Interviewer: The starting design is a 64-residue minibinder against an actinomycete hydroxyacylglutathione hydrolase. How does it sit?

Target: MKQVLSDLYETRTDSPFPGLTTHAYLWTPANILFYSPASEADFDGLDRLGGVTHHYLSHRDEAGPMLARIAERFESTLHAPAGDLADITRHAHVDVPVTGRYTDTNGVEIIPTPGHSPGSVCYLVPGAEGRYLFTGDTLVRTEQGGWWAGYIDSFHTSSDAEKIAESLRTLAELSPDVLISSAFQGDSAVHRIEPAHWRGHIAHAIAGLPTAART

Starting design: MLEEDLDVFNPELRKYIKELLEKYGGRYSNVIERMVEKAKKFSDPNDVEEFKKLIEDYVDDYFR

Predicted starting complex, target first:
Amino acid sequence: MKQVLSDLYETRTDSPFPGLTTHAYLWTPANILFYSPASEADFDGLDRLGGVTHHYLSHRDEAGPMLARIAERFESTLHAPAGDLADITRHAHVDVPVTGRYTDTNGVEIIPTPGHSPGSVCYLVPGAEGRYLFTGDTLVRTEQGGWWAGYIDSFHTSSDAEKIAESLRTLAELSPDVLISSAFQGDSAVHRIEPAHWRGHIAHAIAGLPTAART
Amino acid sequence: MLEEDLDVFNPELRKYIKELLEKYGGRYSNVIERMVEKAKKFSDPNDVEEFKKLIEDYVDDYFR
């Protein structure tokens, strides 16, 4: 596994489709795996880093047969959004359905950001190098230096775009130091954030949504 | 995904979808299934190139 921050490790790059990459991330202070790898290739690396105690999903697109394999290998607890349970429980038992906004016993702040999926959540983590915001697919940096709002024209409606815009306005009130998305275009989705620019990044993402959602 | 869910597709497309699920289905099963359900609604879901275009449109919607 690749070390990307002093307390954060990244799985190998998965690229099922040209132009799209995904990763999972191990936060070592609590042994939390964020997102899902597509294979078992990093399981030995995860064991060497102390294993997976908790597995946190941001939304249903991260769910598949790998959920059961992770739970079997590590005896991990699965934390997943209550709003996406129908699509997630097809693959594995969910030990901790997350709903509402709160800070859990691992010190992770759960922030509901519905729109990309009904249950989409972000996680704000008190990392060694600052506050890490795990955005899933709600907010993603592009390789051109822009910000994408998690709206997929072929799958989403104008109602979804309105929910995404409202969710992004919730994120604008935060002050993250690092942003980590599930989807990206390259080898690492870890991006340092300058606090003075954060609201501008959110505004950029909102401006990319269909017109009805820009209010 | 049940084998019978893919019976509407030609053998080449069925093989392509099965290979995606074998390699990436661990993480992408729900995404691939939504693409399959969308492809079933084409008037003639008859070749790999139409399914690949659905994938390209999905990826092009990222990062625009």

Designer: Every structure and outcome here is computed, with no experimental confirmation. On binder helix 2, R27 lies against target S36, P37, A38 and E62. Helices 2 and 3 surround target F17, and the binder's tail reaches target F184.

Interviewer: Does R27H with Y58G favour or disfavour binding?

Designer: It strongly disfavours predicted binding. Histidine lacks the reach of R27, which hydrogen-bonds to target S182, and glycine removes a helix 3 ring resting on target F17, I152 and F155. No reliable pose emerges, and either loss could be responsible.

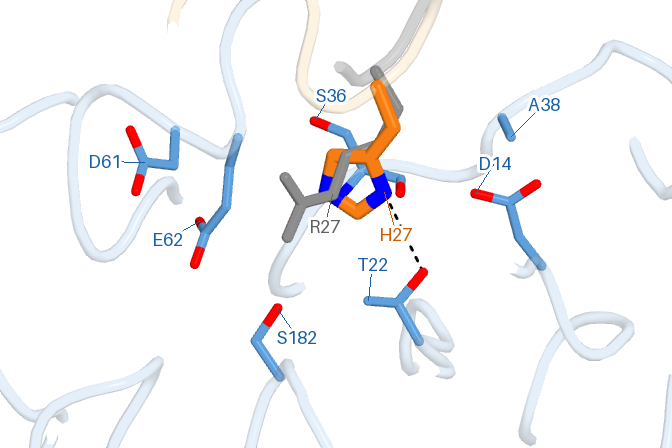
R27H near target S36, E62 and S182, with the old side chain gray, the new one orange and target residues blue. In every panel, a dashed line is a polar contact in that particular model; a bond that most other predictions lack is treated as absent in the text.

Interviewer: How would you characterise L20F with K23L?

Designer: Unfavourable: predicted binding suffers. On helix 2, phenylalanine meets target F17 as leucine did, while position 23 loses its glancing contact with target A38. Binder Y24 also loses a hydrogen bond and R27 changes partners, so the helix may sit less comfortably.

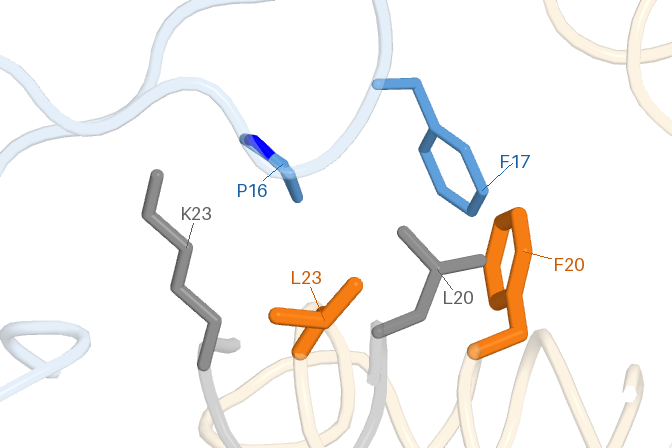
L20F and K23L, with target P16 and F17.

Interviewer: Is the R34E, Y58K variant the better binder?

Designer: No, it is predicted far worse, with no dependable pose. Glutamate puts a negative charge where helix 2 had a salt bridge to target D61, and lysine replaces the ring at 58 beside hydrophobic target residues. Both are plausible costs.

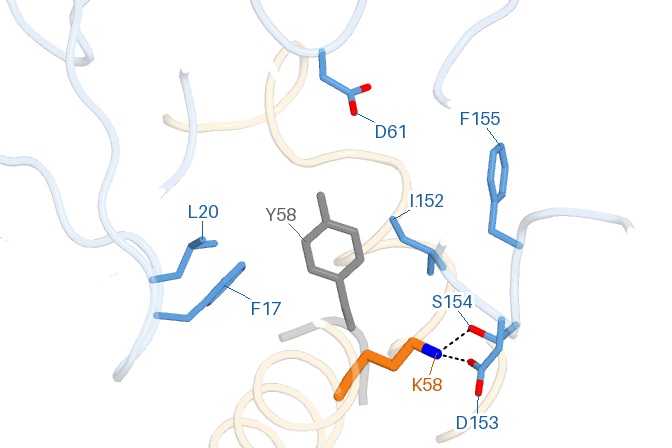
Y58K among target F17, I152 and F155.

Interviewer: Does Y24H with N30V damage binding?

Designer: It doesn't; predicted binding improves, and this becomes the parent sequence. On helix 2, H24 hydrogen-bonds to the backbone of target P16, where tyrosine used S15. V30 trades asparagine's hydrogen bonds, including those to target R90 and H91, for packing against target R60, A63 and D87 and a backbone bond with A63. A compact nonpolar group may fit better there, though neither mutation is tested alone.

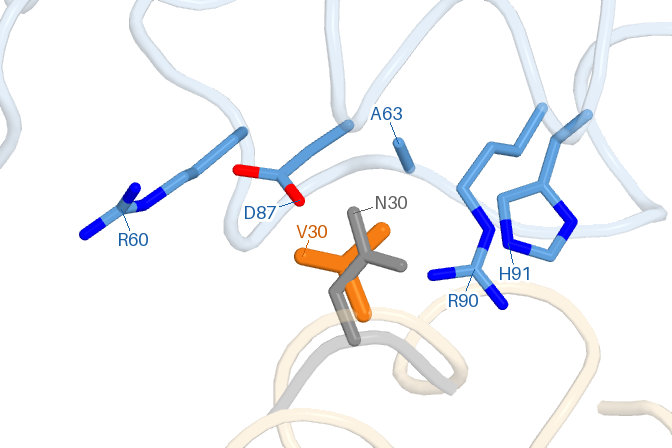
N30V near target R60, A63 and D87.

Interviewer: Does D5R with Y58A favour binding or disfavour it?

Designer: It heavily disfavours modelled binding, leaving the pose uncertain. D5, on helix 1, has no lasting target contact, whereas Y58 covers target I152 and F155. Losing that ring is the likelier cause.

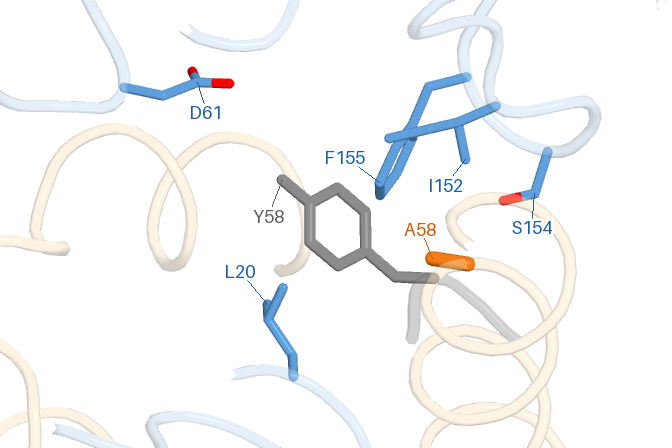
Y58A beside target I152 and F155.

Interviewer: What is the effect of M35F with D57E?

Designer: Very unfavourable: predicted binding drops sharply. M35, on helix 2, rests against target F17, while D57, on helix 3, only grazes target S154. A rigid ring might crowd the space that flexible methionine fills, but without a trustworthy pose that is conjecture.

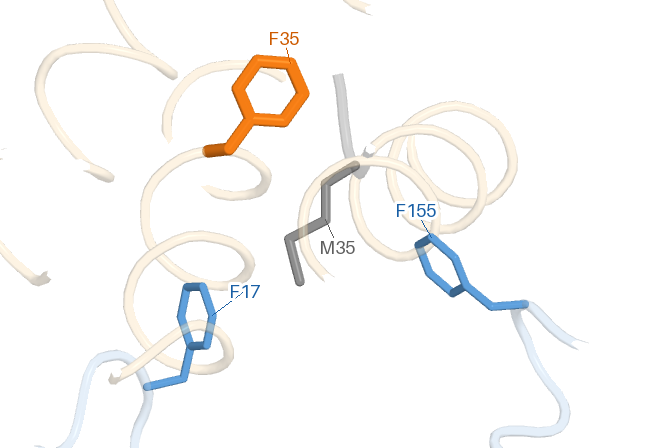
M35F laid onto the parent's pose, with target F17 and F155.

Interviewer: Is R27T with V31H predicted to bind better?

Designer: No, far worse. Threonine touches target P16 and A38 but lacks arginine's hydrogen bonds to target S36, A63 and S182. Position 31 moves from target D61 to F17, and binder G26 loses its backbone bond to target M66, suggesting that helix 2 shifts.

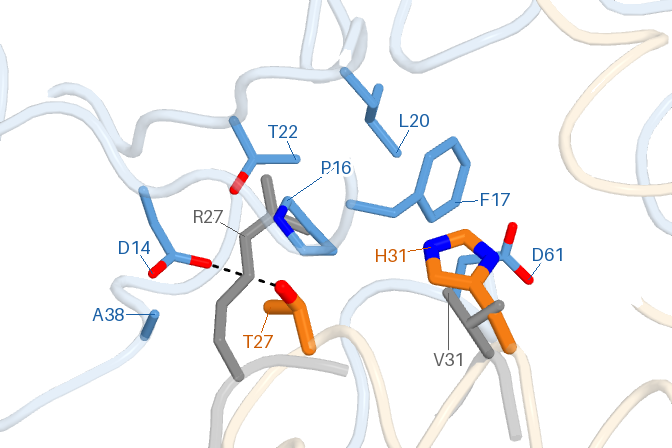
R27T and V31H near target P16, F17 and A38, with the old binder laid onto the new pose.

Interviewer: Does M35L with Y62K harm binding?

Designer: It doesn't; computed binding improves, and both join the parent sequence. L35 keeps target F17 and adds F155. On helix 3, K62 replaces tyrosine's hydrogen bond to target D137 with a salt bridge, while still lying against target L20 and W148. Binder Y28 and I32 also gain hydrophobic contacts. Charge pairing, closer packing or both could explain it.

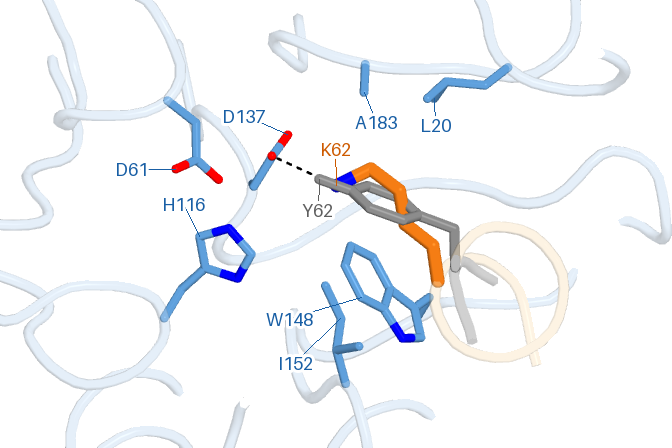
Y62K with target L20, D137 and W148.

Interviewer: Does D61E with R64L favour or disfavour binding?

Designer: Neither, by prediction, so the parent sequence stays. The longer E61 on helix 3 adds hydrogen bonds to target S154, and the tail's position 64 skims target W148 either way. Losses elsewhere may offset the gains.

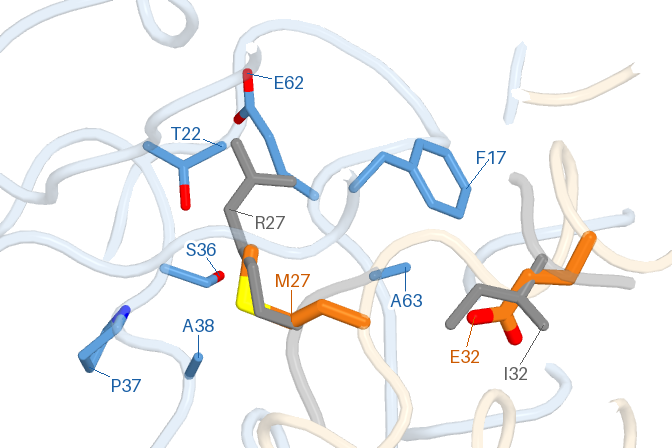
D61E and R64L beside target W148, D153 and S154.

Interviewer: How would you describe R27M with I32E?

Designer: Highly unfavourable for predicted binding. Methionine keeps only a contact with target S36 and cannot reproduce arginine's hydrogen bonding. Further along helix 2, glutamate scarcely reaches target F17, a nonpolar ring that probably suits isoleucine better.

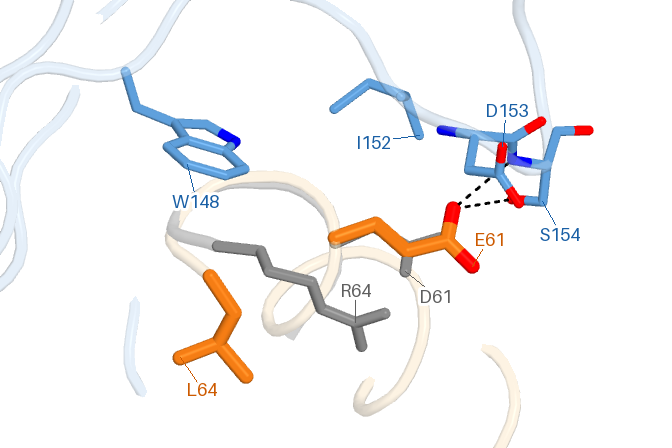
R27M and I32E with target F17, S36 and E62.

Interviewer: Is the R27T, V59Q variant a better binder?

Designer: No, it is predicted worse. T27 only brushes target P37 and A38. On helix 3, polar glutamine keeps target F17 but loses valine's contacts with target G19 and L20. Both helices appear to lose some grip.

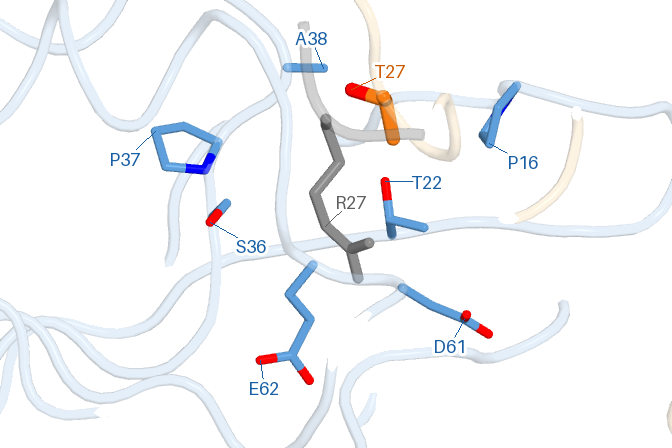
R27T near target S36, P37 and A38.

Interviewer: Does E3D with F42Q damage binding?

Designer: It doesn't; predicted binding improves, and both are carried forward. Neither position, on helix 1 and in a loop respectively, holds a target contact before or after. The contacts don't explain this gain.

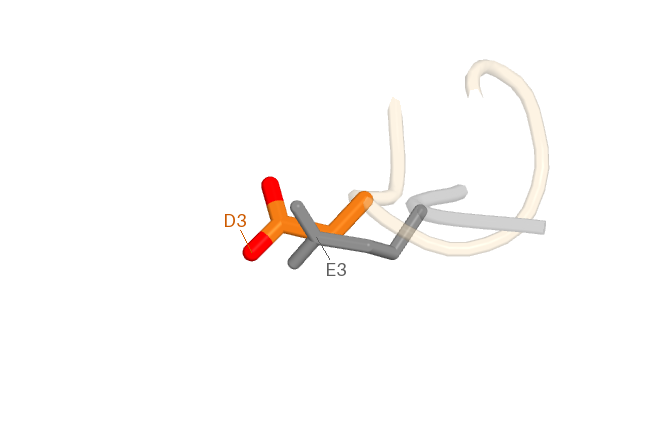
E3D, with no target residue close enough to draw.

Interviewer: Which way does R27P with R34S move binding?

Designer: It disfavours predicted binding. Proline sits against target S36, P37 and A38 but lacks arginine's hydrogen bonds to target H23, S36 and S182. Serine keeps target F155 and removes a positive charge near target R60, but any relief seems insufficient.

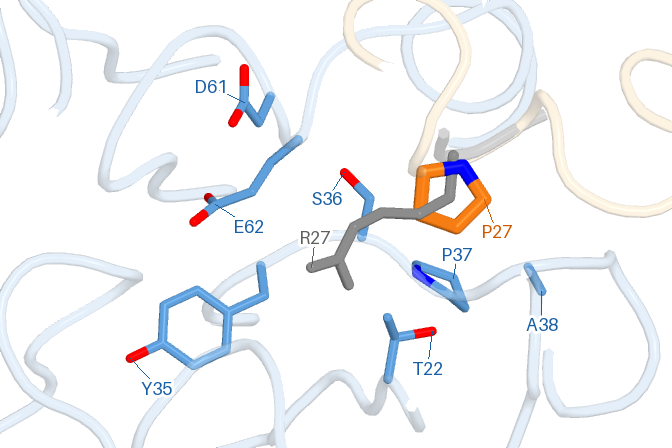
R27P beside target S36, P37 and A38.

Interviewer: And the effect of R27T with E33L?

Designer: Unfavourable: modelled binding suffers. Threonine again makes only faint contacts, and leucine gives up helix 2's salt bridge to target R90. Their shares of the cost cannot be separated.

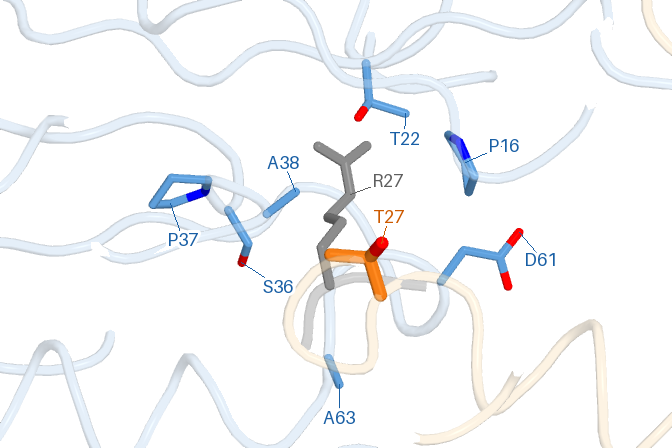
R27T with target S36, A38 and A63.

Interviewer: Is G26S with Y28K expected to bind better?

Designer: No, much worse. Serine exchanges glycine's backbone bond to target M66 for bonds to target P37 and G64. Lysine gains a salt bridge to target D137 but loses tyrosine's packing against target L20 and T22. The new polar contacts apparently cannot replace helix 2's earlier fit.

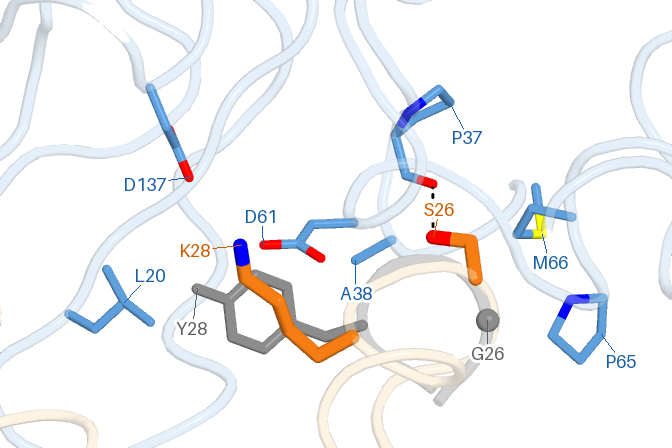
G26S and Y28K with target L20, P37, M66 and D137.

Interviewer: Does H24Y with V30N hurt binding?

Designer: It does; predicted binding suffers badly. Both mutations restore starting residues. Y24 swaps histidine's hydrogen bond to target D14 for one to S15, and N30 regains its polar network but loses valine's packing against target R60 and A63. Extra hydrogen bonds need not make a better interface, perhaps because polar groups must shed water to form them.

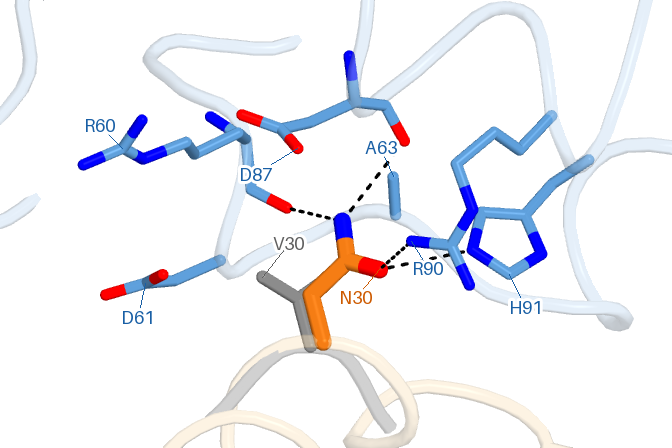
V30N near target R60, R90 and H91.

Interviewer: Which design is best overall?

Designer: The one carrying E3D, Y24H, N30V, M35L, F42Q and Y62K. It is predicted to bind far better than the start, with a confidently modelled interface.

Final design: MLDEDLDVFNPELRKYIKELLEKHGGRYSVVIERLVEKAKKQSDPNDVEEFKKLIEDYVDDKFR

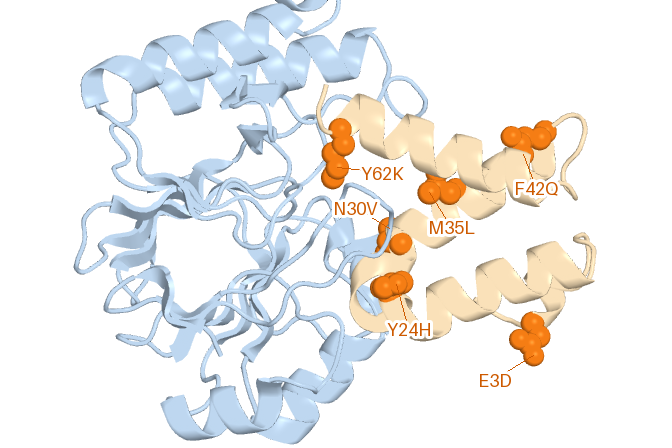
The final complex, target pale blue and binder pale orange, with side chains that differ from the start as orange spheres.

Interviewer: What does this target want from a binder?

Designer: The mutations come in pairs, so single-position preferences are inferences. The predictions favour arginine at 27, long enough to hydrogen-bond with target S36 and S182, and tyrosine at 58, against target I152 and F155. Every variant replacing either fares worse.

They also favour nonpolar packing around target F17, supplied by binder Y28, I32, L35 and V59, along with glycine at 26. Histidine at 24 works with a small hydrophobic valine at 30, and leucine at 35 with a lysine at 62 facing target D137. Binder positions 61 and 64 look more tolerant.

On this evidence, avoid shortening 27, removing the rings at 28 or 58, and putting polar groups or extra bulk against target F17.